Side-chain swaps in a minibinder against stage V sporulation protein G

A helical arginine stood out at this site on stage V sporulation protein G from Thermoanaerobacteraceae, meeting both an aromatic ring and an acidic side chain of the 78-residue starting binder. All structures and effects on binding described here came from calculation, not experiment.

Target sequence: MRVTKTVFQKYENGRLKGFAKVFLDDSFVVVTRVVQGRNGLIVALPDHTNKEGKRSLVAYPVDRGLRQEIIENVIKAYKEAE

Starting binder: DKIDFDVYPPGPDGNYEIMALLDDRKEARRLRREIRKNVKGIDSIYFSKLGGNLFLTIVFKSQEADEKLRDYLEREYQ

Co-folded model of the target and the binder:
């Protein structure tokens, strides 16, 4: 499974920089948020926070190579749109 | 004010993985040293650079380590 396209849509609100649509094998889209963190840009995958405040990912790459590919492509798309 | 990190649930290899975003290598080395000393059950812990960001990556197999690492990352930086 590969990242085949990444589309960044600018939307600034506080630390949020926008949304990146990540196309996987031209067959599935994962929407991520690009957030300015204190230590660098954050690529936030879909998550859920429970009643106790614990944050867990709800859609994520199991494969480490795909994980790295998603993060790199999102940051690249963000920087190209700057 | 907390360290930004994600916890990846176990894949086919049964490993959890934490990716913690850090801003400099000195702080990252200190944190790695402290985690190695104070948290049992760490399979590996290493630095990676991804999209211009420095990550401390922590690989482990137990939910107990997951809970300790989350507590550690949240408390030690505040």
């Amino acid at each position: 499974m590969r990242v085949t396209k990444t589309v960044f849509q600018k939307y600034e609100n506080g630390r949020l920089k926008g949304f990146a649509k990540v196309f996987l094998d031209d067959s599935f889209v994962v929407v991520t948020r690009v957030v300015q963190g204190r230590n660098g840009l954050i690529v936030a995958l879909p998550d859920h926070t429970n009643k106790e405040g614990k944050r867990s990912l709800v859609a994520y790459p199991v494969d480490r190579g795909l994980r790295q590919e998603i993060i790199e492509n999102v940051i690249k798309a963000y920087k190209e749109a700057e | 004010d907390k360290i930004d990190f994600d916890v990846y649930p176990p894949g086919p290899d049964g490993n959890y993985e934490i990716m913690a975003l850090l801003d400099d290598r000195k702080e990252a080395r200190r944190l790695r040293r402290e985690i190695r000393k104070n948290v049992k059950g760490i399979d590996s812990i290493y630095f990676s650079k991804l999209g211009g960001n420095l990550f401390l990556t922590i690989v482990f197999k137990s939910q107990e380590a997951d809970e300790k690492l989350r507590d550690y990352l949240e408390r030690e930086y505040q």

That arginine was target R67. Binder Y8 lay against it and target L45, L57, Y60 and P61, while binder E17 paired with target R64 and R67. Each round altered the working design, the best binder up to that point.

Round 1 tried K2E/L50F, and predicted affinity decreased. Binder K2 had grazed target R38, and L50, on the third strand, had rested against target Q68, I71 and E72. Phenylalanine may have been too bulky there, but the variant could not be placed reliably.

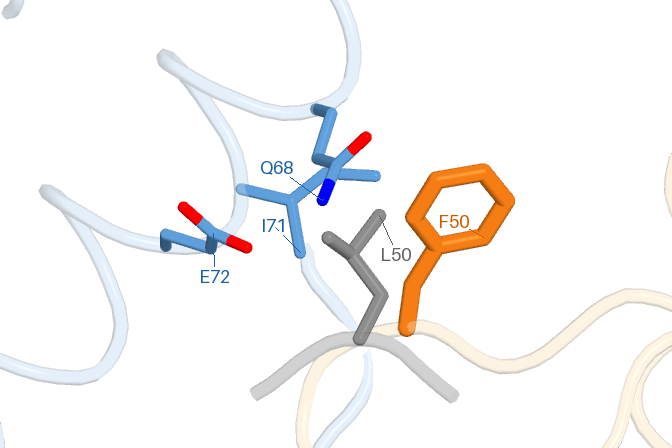
L50F, with the old side chain gray, the new one orange, and target Q68, I71 and E72 blue. The close-ups each come from a single predicted structure, whose polar contacts are dashed; the discussion ignores those that don't recur across predictions.

With L21H/G51E in round 2, computed binding went down. Binder L21, on the second strand, had covered target N39 and G40, while loop residue G51 lay near target E72. No dependable pose emerged; poorer packing by histidine and repulsion between glutamates were both plausible.

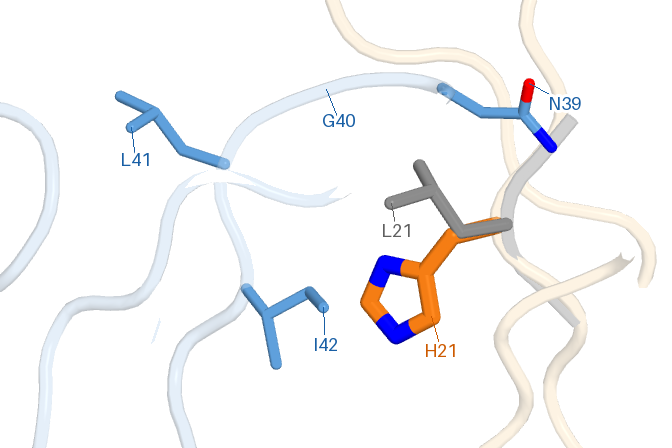
L21H overlaid on the earlier pose, beside target N39 and G40.

Round 3, Y8R/Y77R, lowered predicted affinity. Binder Y77 had only brushed target R38, whereas Y8, on the first strand, filled a largely nonpolar patch. An arginine there, beside target R67, probably fitted poorly, although the new arrangement was uncertain.

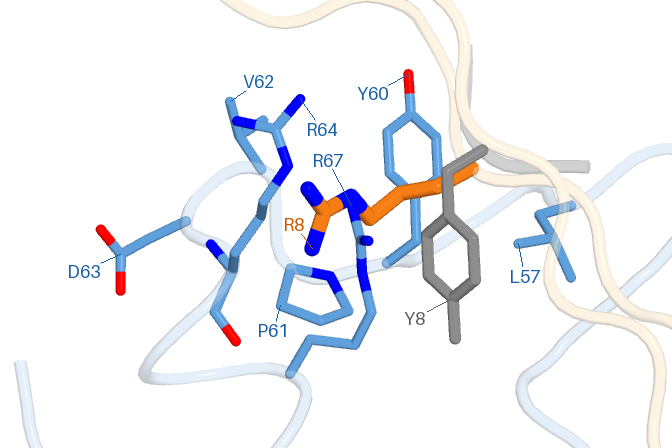
Y8R overlaid on the earlier pose, among target L57, Y60, P61 and R67.

In round 4, D6P/Y8R sent computed binding down. The swaps removed both that ring and the acid that had paired with target R55. Proline may also have distorted the first strand, but no trustworthy pose was available to check.

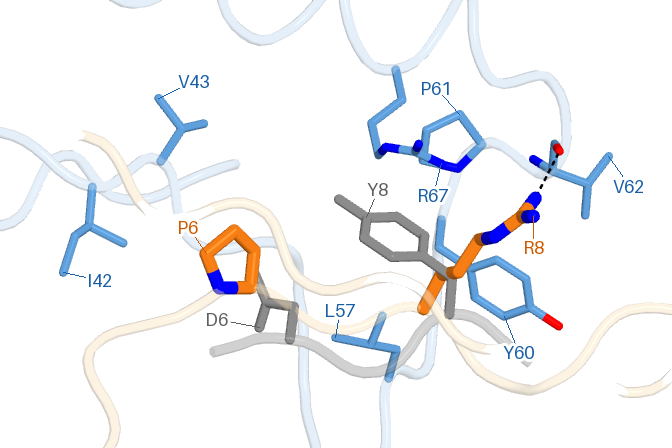
D6P/Y8R with target I42, L57, Y60 and R67.

Round 5 brought D1Y/D4F/D13E, and predicted affinity decreased. In the binder's loops, D1 had skimmed target R38, D4 had touched target I42, and D13 had paired with target R64. Losing two acids near a basic surface might have hurt, though the placement remained unresolved.

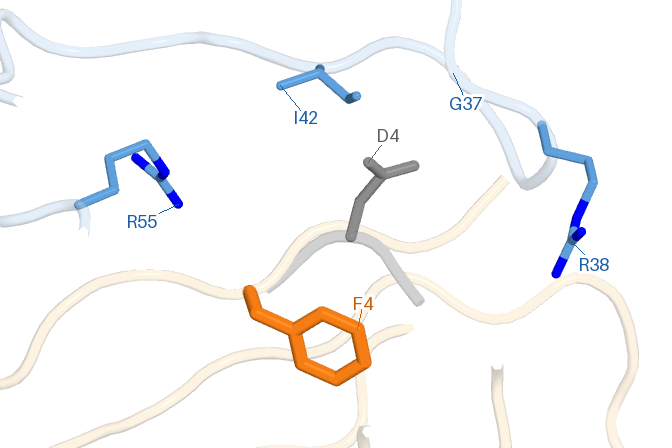
D4F overlaid on the earlier pose, near target R38 and I42.

P12S/L22V/D23E, in round 6, increased predicted affinity and entered the working design. Binder positions 12 and 22 stayed marginal to target V62 and N39 respectively, and E23 touched target N39 less than D23 had. These loop contacts did not explain the gain, though new packing between binder M19 and target I71 may have contributed.

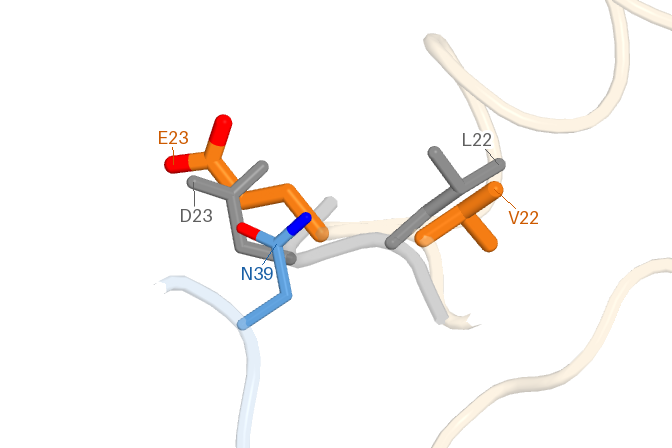
L22V/D23E beside target N39.

Round 7 tested D6E/P9K, and computed binding dropped sharply. Binder D6 had formed a salt bridge with target R55, and P9 had leaned on target Y60. The variant had no reliable pose, but since glutamate kept the charge, losing the rigid loop proline seemed the likelier cause.

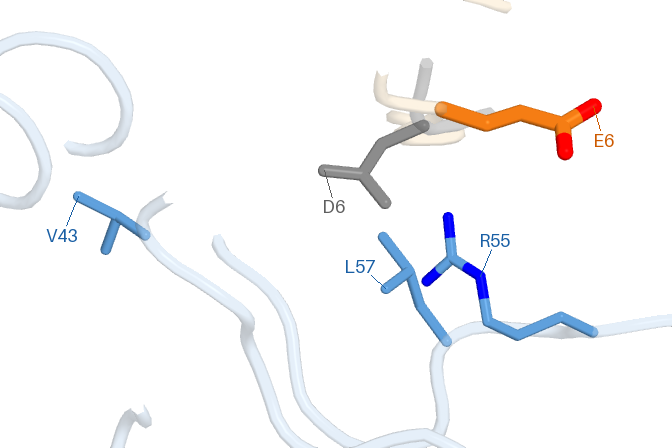
D6E overlaid on the earlier pose, near target R55 and L57.

After Y8F/L50Q in round 8, predicted affinity decreased. Binder F8 kept target L45, L57 and R67 but lost Y60 and P61, while Q50 held only target I71. The binder shifted, giving up its backbone hydrogen bond from L21 to target N39. Either the missing hydroxyl or the more polar glutamine could have been responsible.

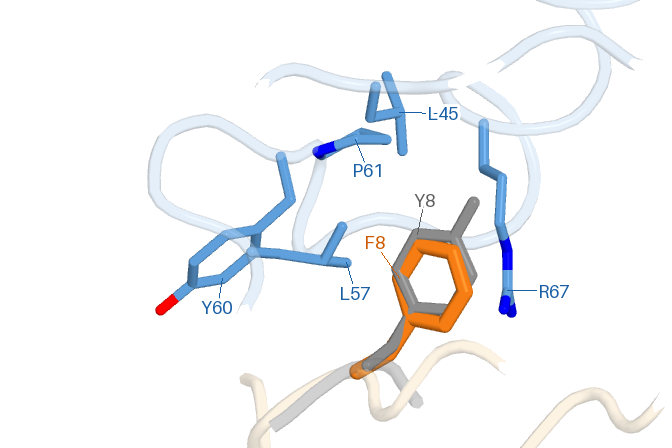
Y8F among target L45, L57, Y60, P61 and R67.

Round 9, D1G/E23M, left computed binding about level and was not kept. Glycine gave up the salt bridge that binder D1 by then made with target R38, and M23, like E23, hardly reached target N39. Neither position appeared decisive.

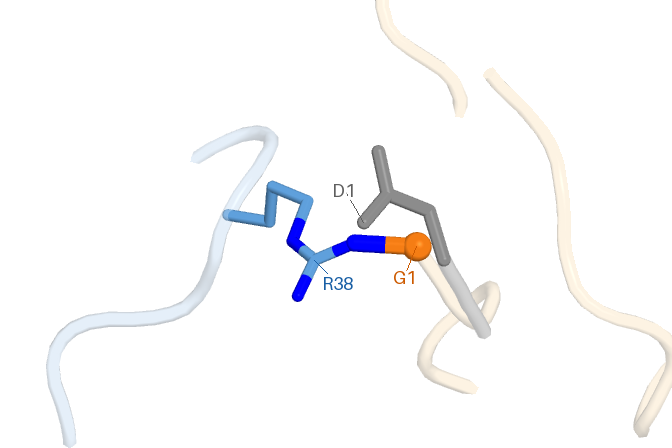
D1G next to target R38.

V7F/P9D/E17V followed in round 10, with a large decrease in predicted affinity. Binder V7 had scarcely met target L57, but P9 had packed against target Y60, and E17, on the second strand, had bridged target R64 and R67. Valine could not replace those charge pairs, a possible reason why no convincing pose emerged.

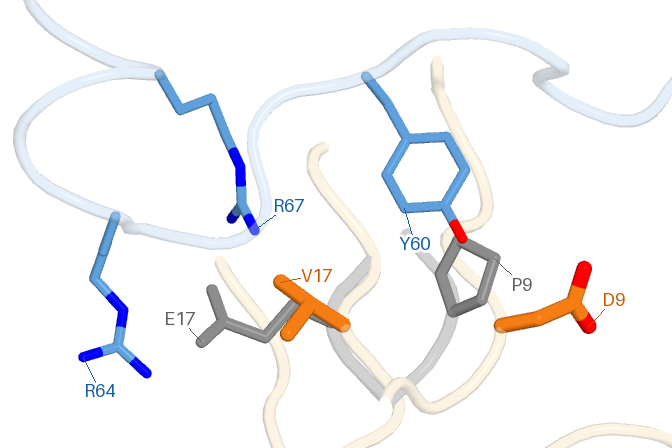
P9D/E17V overlaid on the earlier pose, with target Y60, R64 and R67.

Round 11 combined D6P/E17L, and computed binding went down steeply. The acids that had paired with target R55, R64 and R67 were both gone, and the placement was uncertain. Lost charge pairing could not be separated from possible strand distortion by proline.

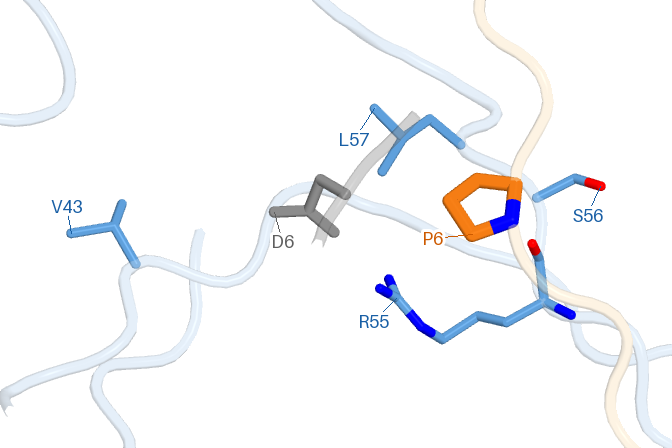
D6P overlaid on the earlier pose, near target R55, S56 and L57.

In round 12, D6S/L21I/L50P decreased predicted affinity. The old side chains had engaged target R55, the loop at target N39 and the helix around target I71, respectively. Proline in the third strand was a reasonable suspect, but no firm pose showed which swap mattered.

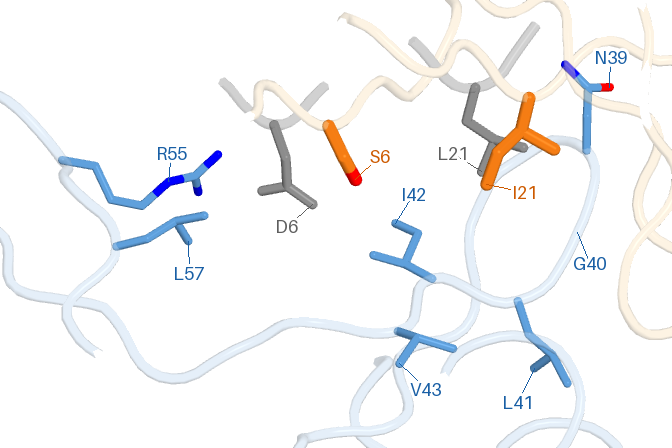
D6S/L21I with target N39, G40, R55 and L57.

Round 13 introduced G11L/M19L; computed binding went up substantially, and both swaps were kept. Where binder G11 had barely reached target V62, leucine packed against target V62 and R64, plausibly covering unused surface. Binder L19 retained target R67 but lost I71. Elsewhere, binder K2 and D4 engaged target R38, and P9 reached target L57. The gain came although binder F5 and D6 lost their bonds to target R55 and Y8 lost target P61, so the D6 salt bridge seemed dispensable.

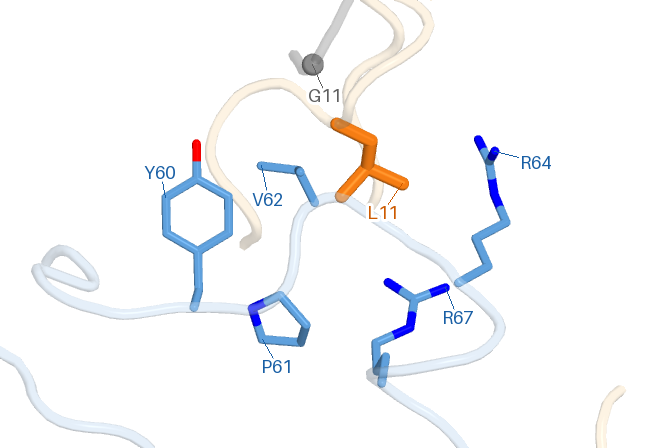
G11L beside target Y60, V62 and R64.

With S48E/L50I in round 14, predicted affinity increased, and this third-strand pair was carried forward. Binder I50 kept leucine's contacts with target Q68 and I71. Binder S48 had lacked a steady partner, whereas E48 just reached target R67, perhaps adding some attraction. Binder Y8 also regained target P61, and E17 packed against target R64.

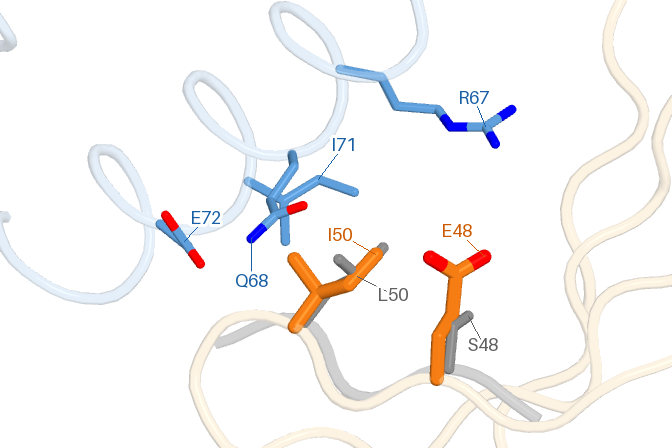
S48E/L50I with target R67, Q68, I71 and E72.

Round 15 made E67R/R70M, and computed binding fell markedly. On the binder's second helix, E67 had brushed target K54, while R70 had lain against that lysine and hydrogen-bonded to the backbone of target R55. Neither replacement held a steady contact, suggesting that the helix had lost its anchor.

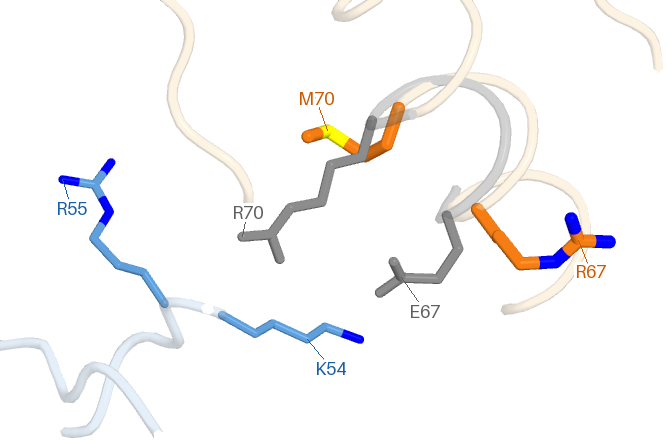
E67R/R70M near target K54 and R55.

I3W/L19Q, in round 16, greatly decreased predicted affinity. Binder W3 lost isoleucine's faint contact with target R38, while Q19 still lay against target R67. The damage may have been indirect, since binder Y8 left target P61 and P10 lost a backbone hydrogen bond to target Y60.

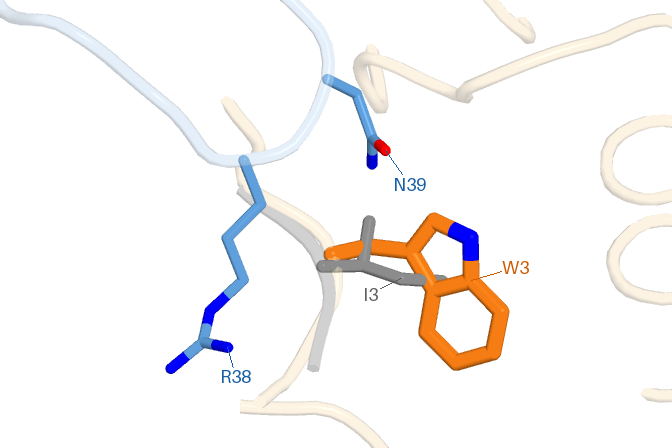
I3W near target R38 and N39.

In round 17, K2P/D13N drove computed binding far down. Binder P2 lost lysine's packing against target R38, and neutral N13 lost the salt bridge to target R64. Binder D4's hydrogen bond to target R38 and L11's contact with target R64 also disappeared, so a looser hold on either arginine could have explained the result.

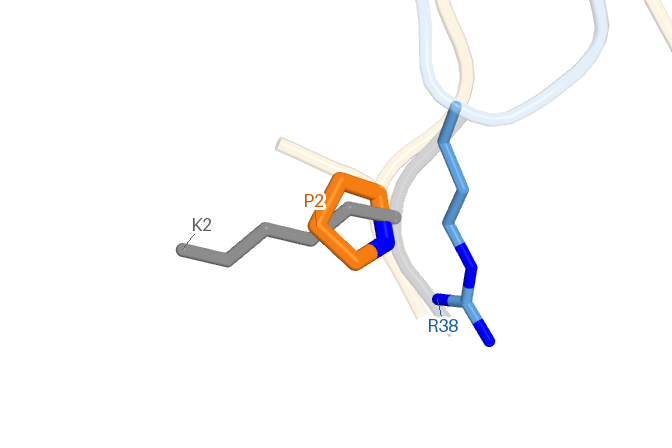
K2P beside target R38.

Round 18 tried N15Y/E23Y/R70E, and predicted affinity decreased heavily. Binder Y15 stayed marginal to target R64, and position 23 moved from target N39 to R38. Binder E70 gained a salt bridge with target K54 but lost arginine's hydrogen bond to the target R55 backbone. The pose shifted, taking binder D4 off target I42 and breaking its hydrogen bond to target R38. The new charge pair apparently could not compensate.

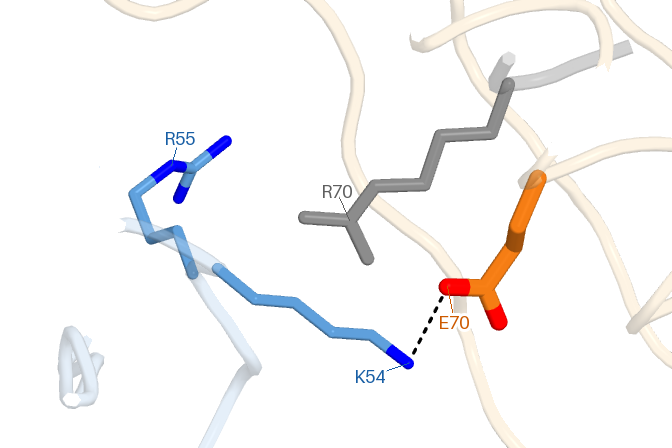
R70E with target K54 and R55.

The best design came from round 14. It carried G11L/P12S/M19L/L22V/D23E/S48E/L50I, with a confidently modelled interface and predicted affinity far above that of the start.

Final binder: DKIDFDVYPPLSDGNYEILALVEDRKEARRLRREIRKNVKGIDSIYFEKIGGNLFLTIVFKSQEADEKLRDYLEREYQ

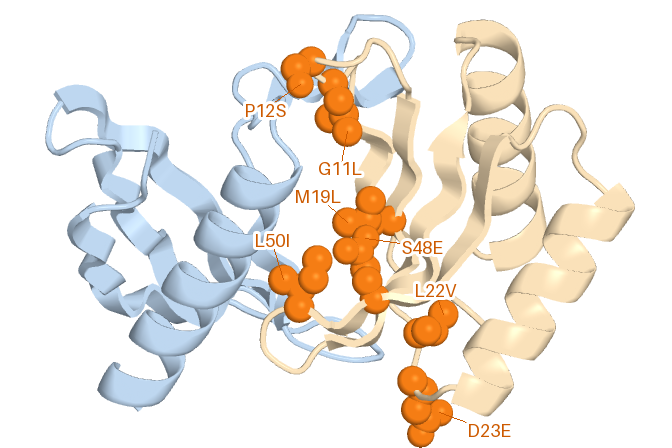
The final complex, with the target pale blue, the binder pale orange and side chains changed from the start as orange spheres.

The predictions favored nonpolar packing bordered by acids. On the binder, that meant tyrosine at 8, proline at 9 and leucine at 11 over target L45, L57 and the Y60 to V62 loop, with S12 hydrogen-bonding to target V62, and D13 and E17 facing the target's R64 and R67 pair. Aliphatic side chains at binder 19, 21 and 50 covered target R67, N39 and I71, respectively. At the edges, binder K2 and D4 held target R38, and R70 reached the backbone of target R55 despite the like charge nearby.

Computed binding went down in variants that put proline in a strand, charged position 8 or 9, neutralized 13 or 17, placed glutamine at 19 or 50, or replaced R70. Because every round combined swaps, these preferences remained inferences about individual positions.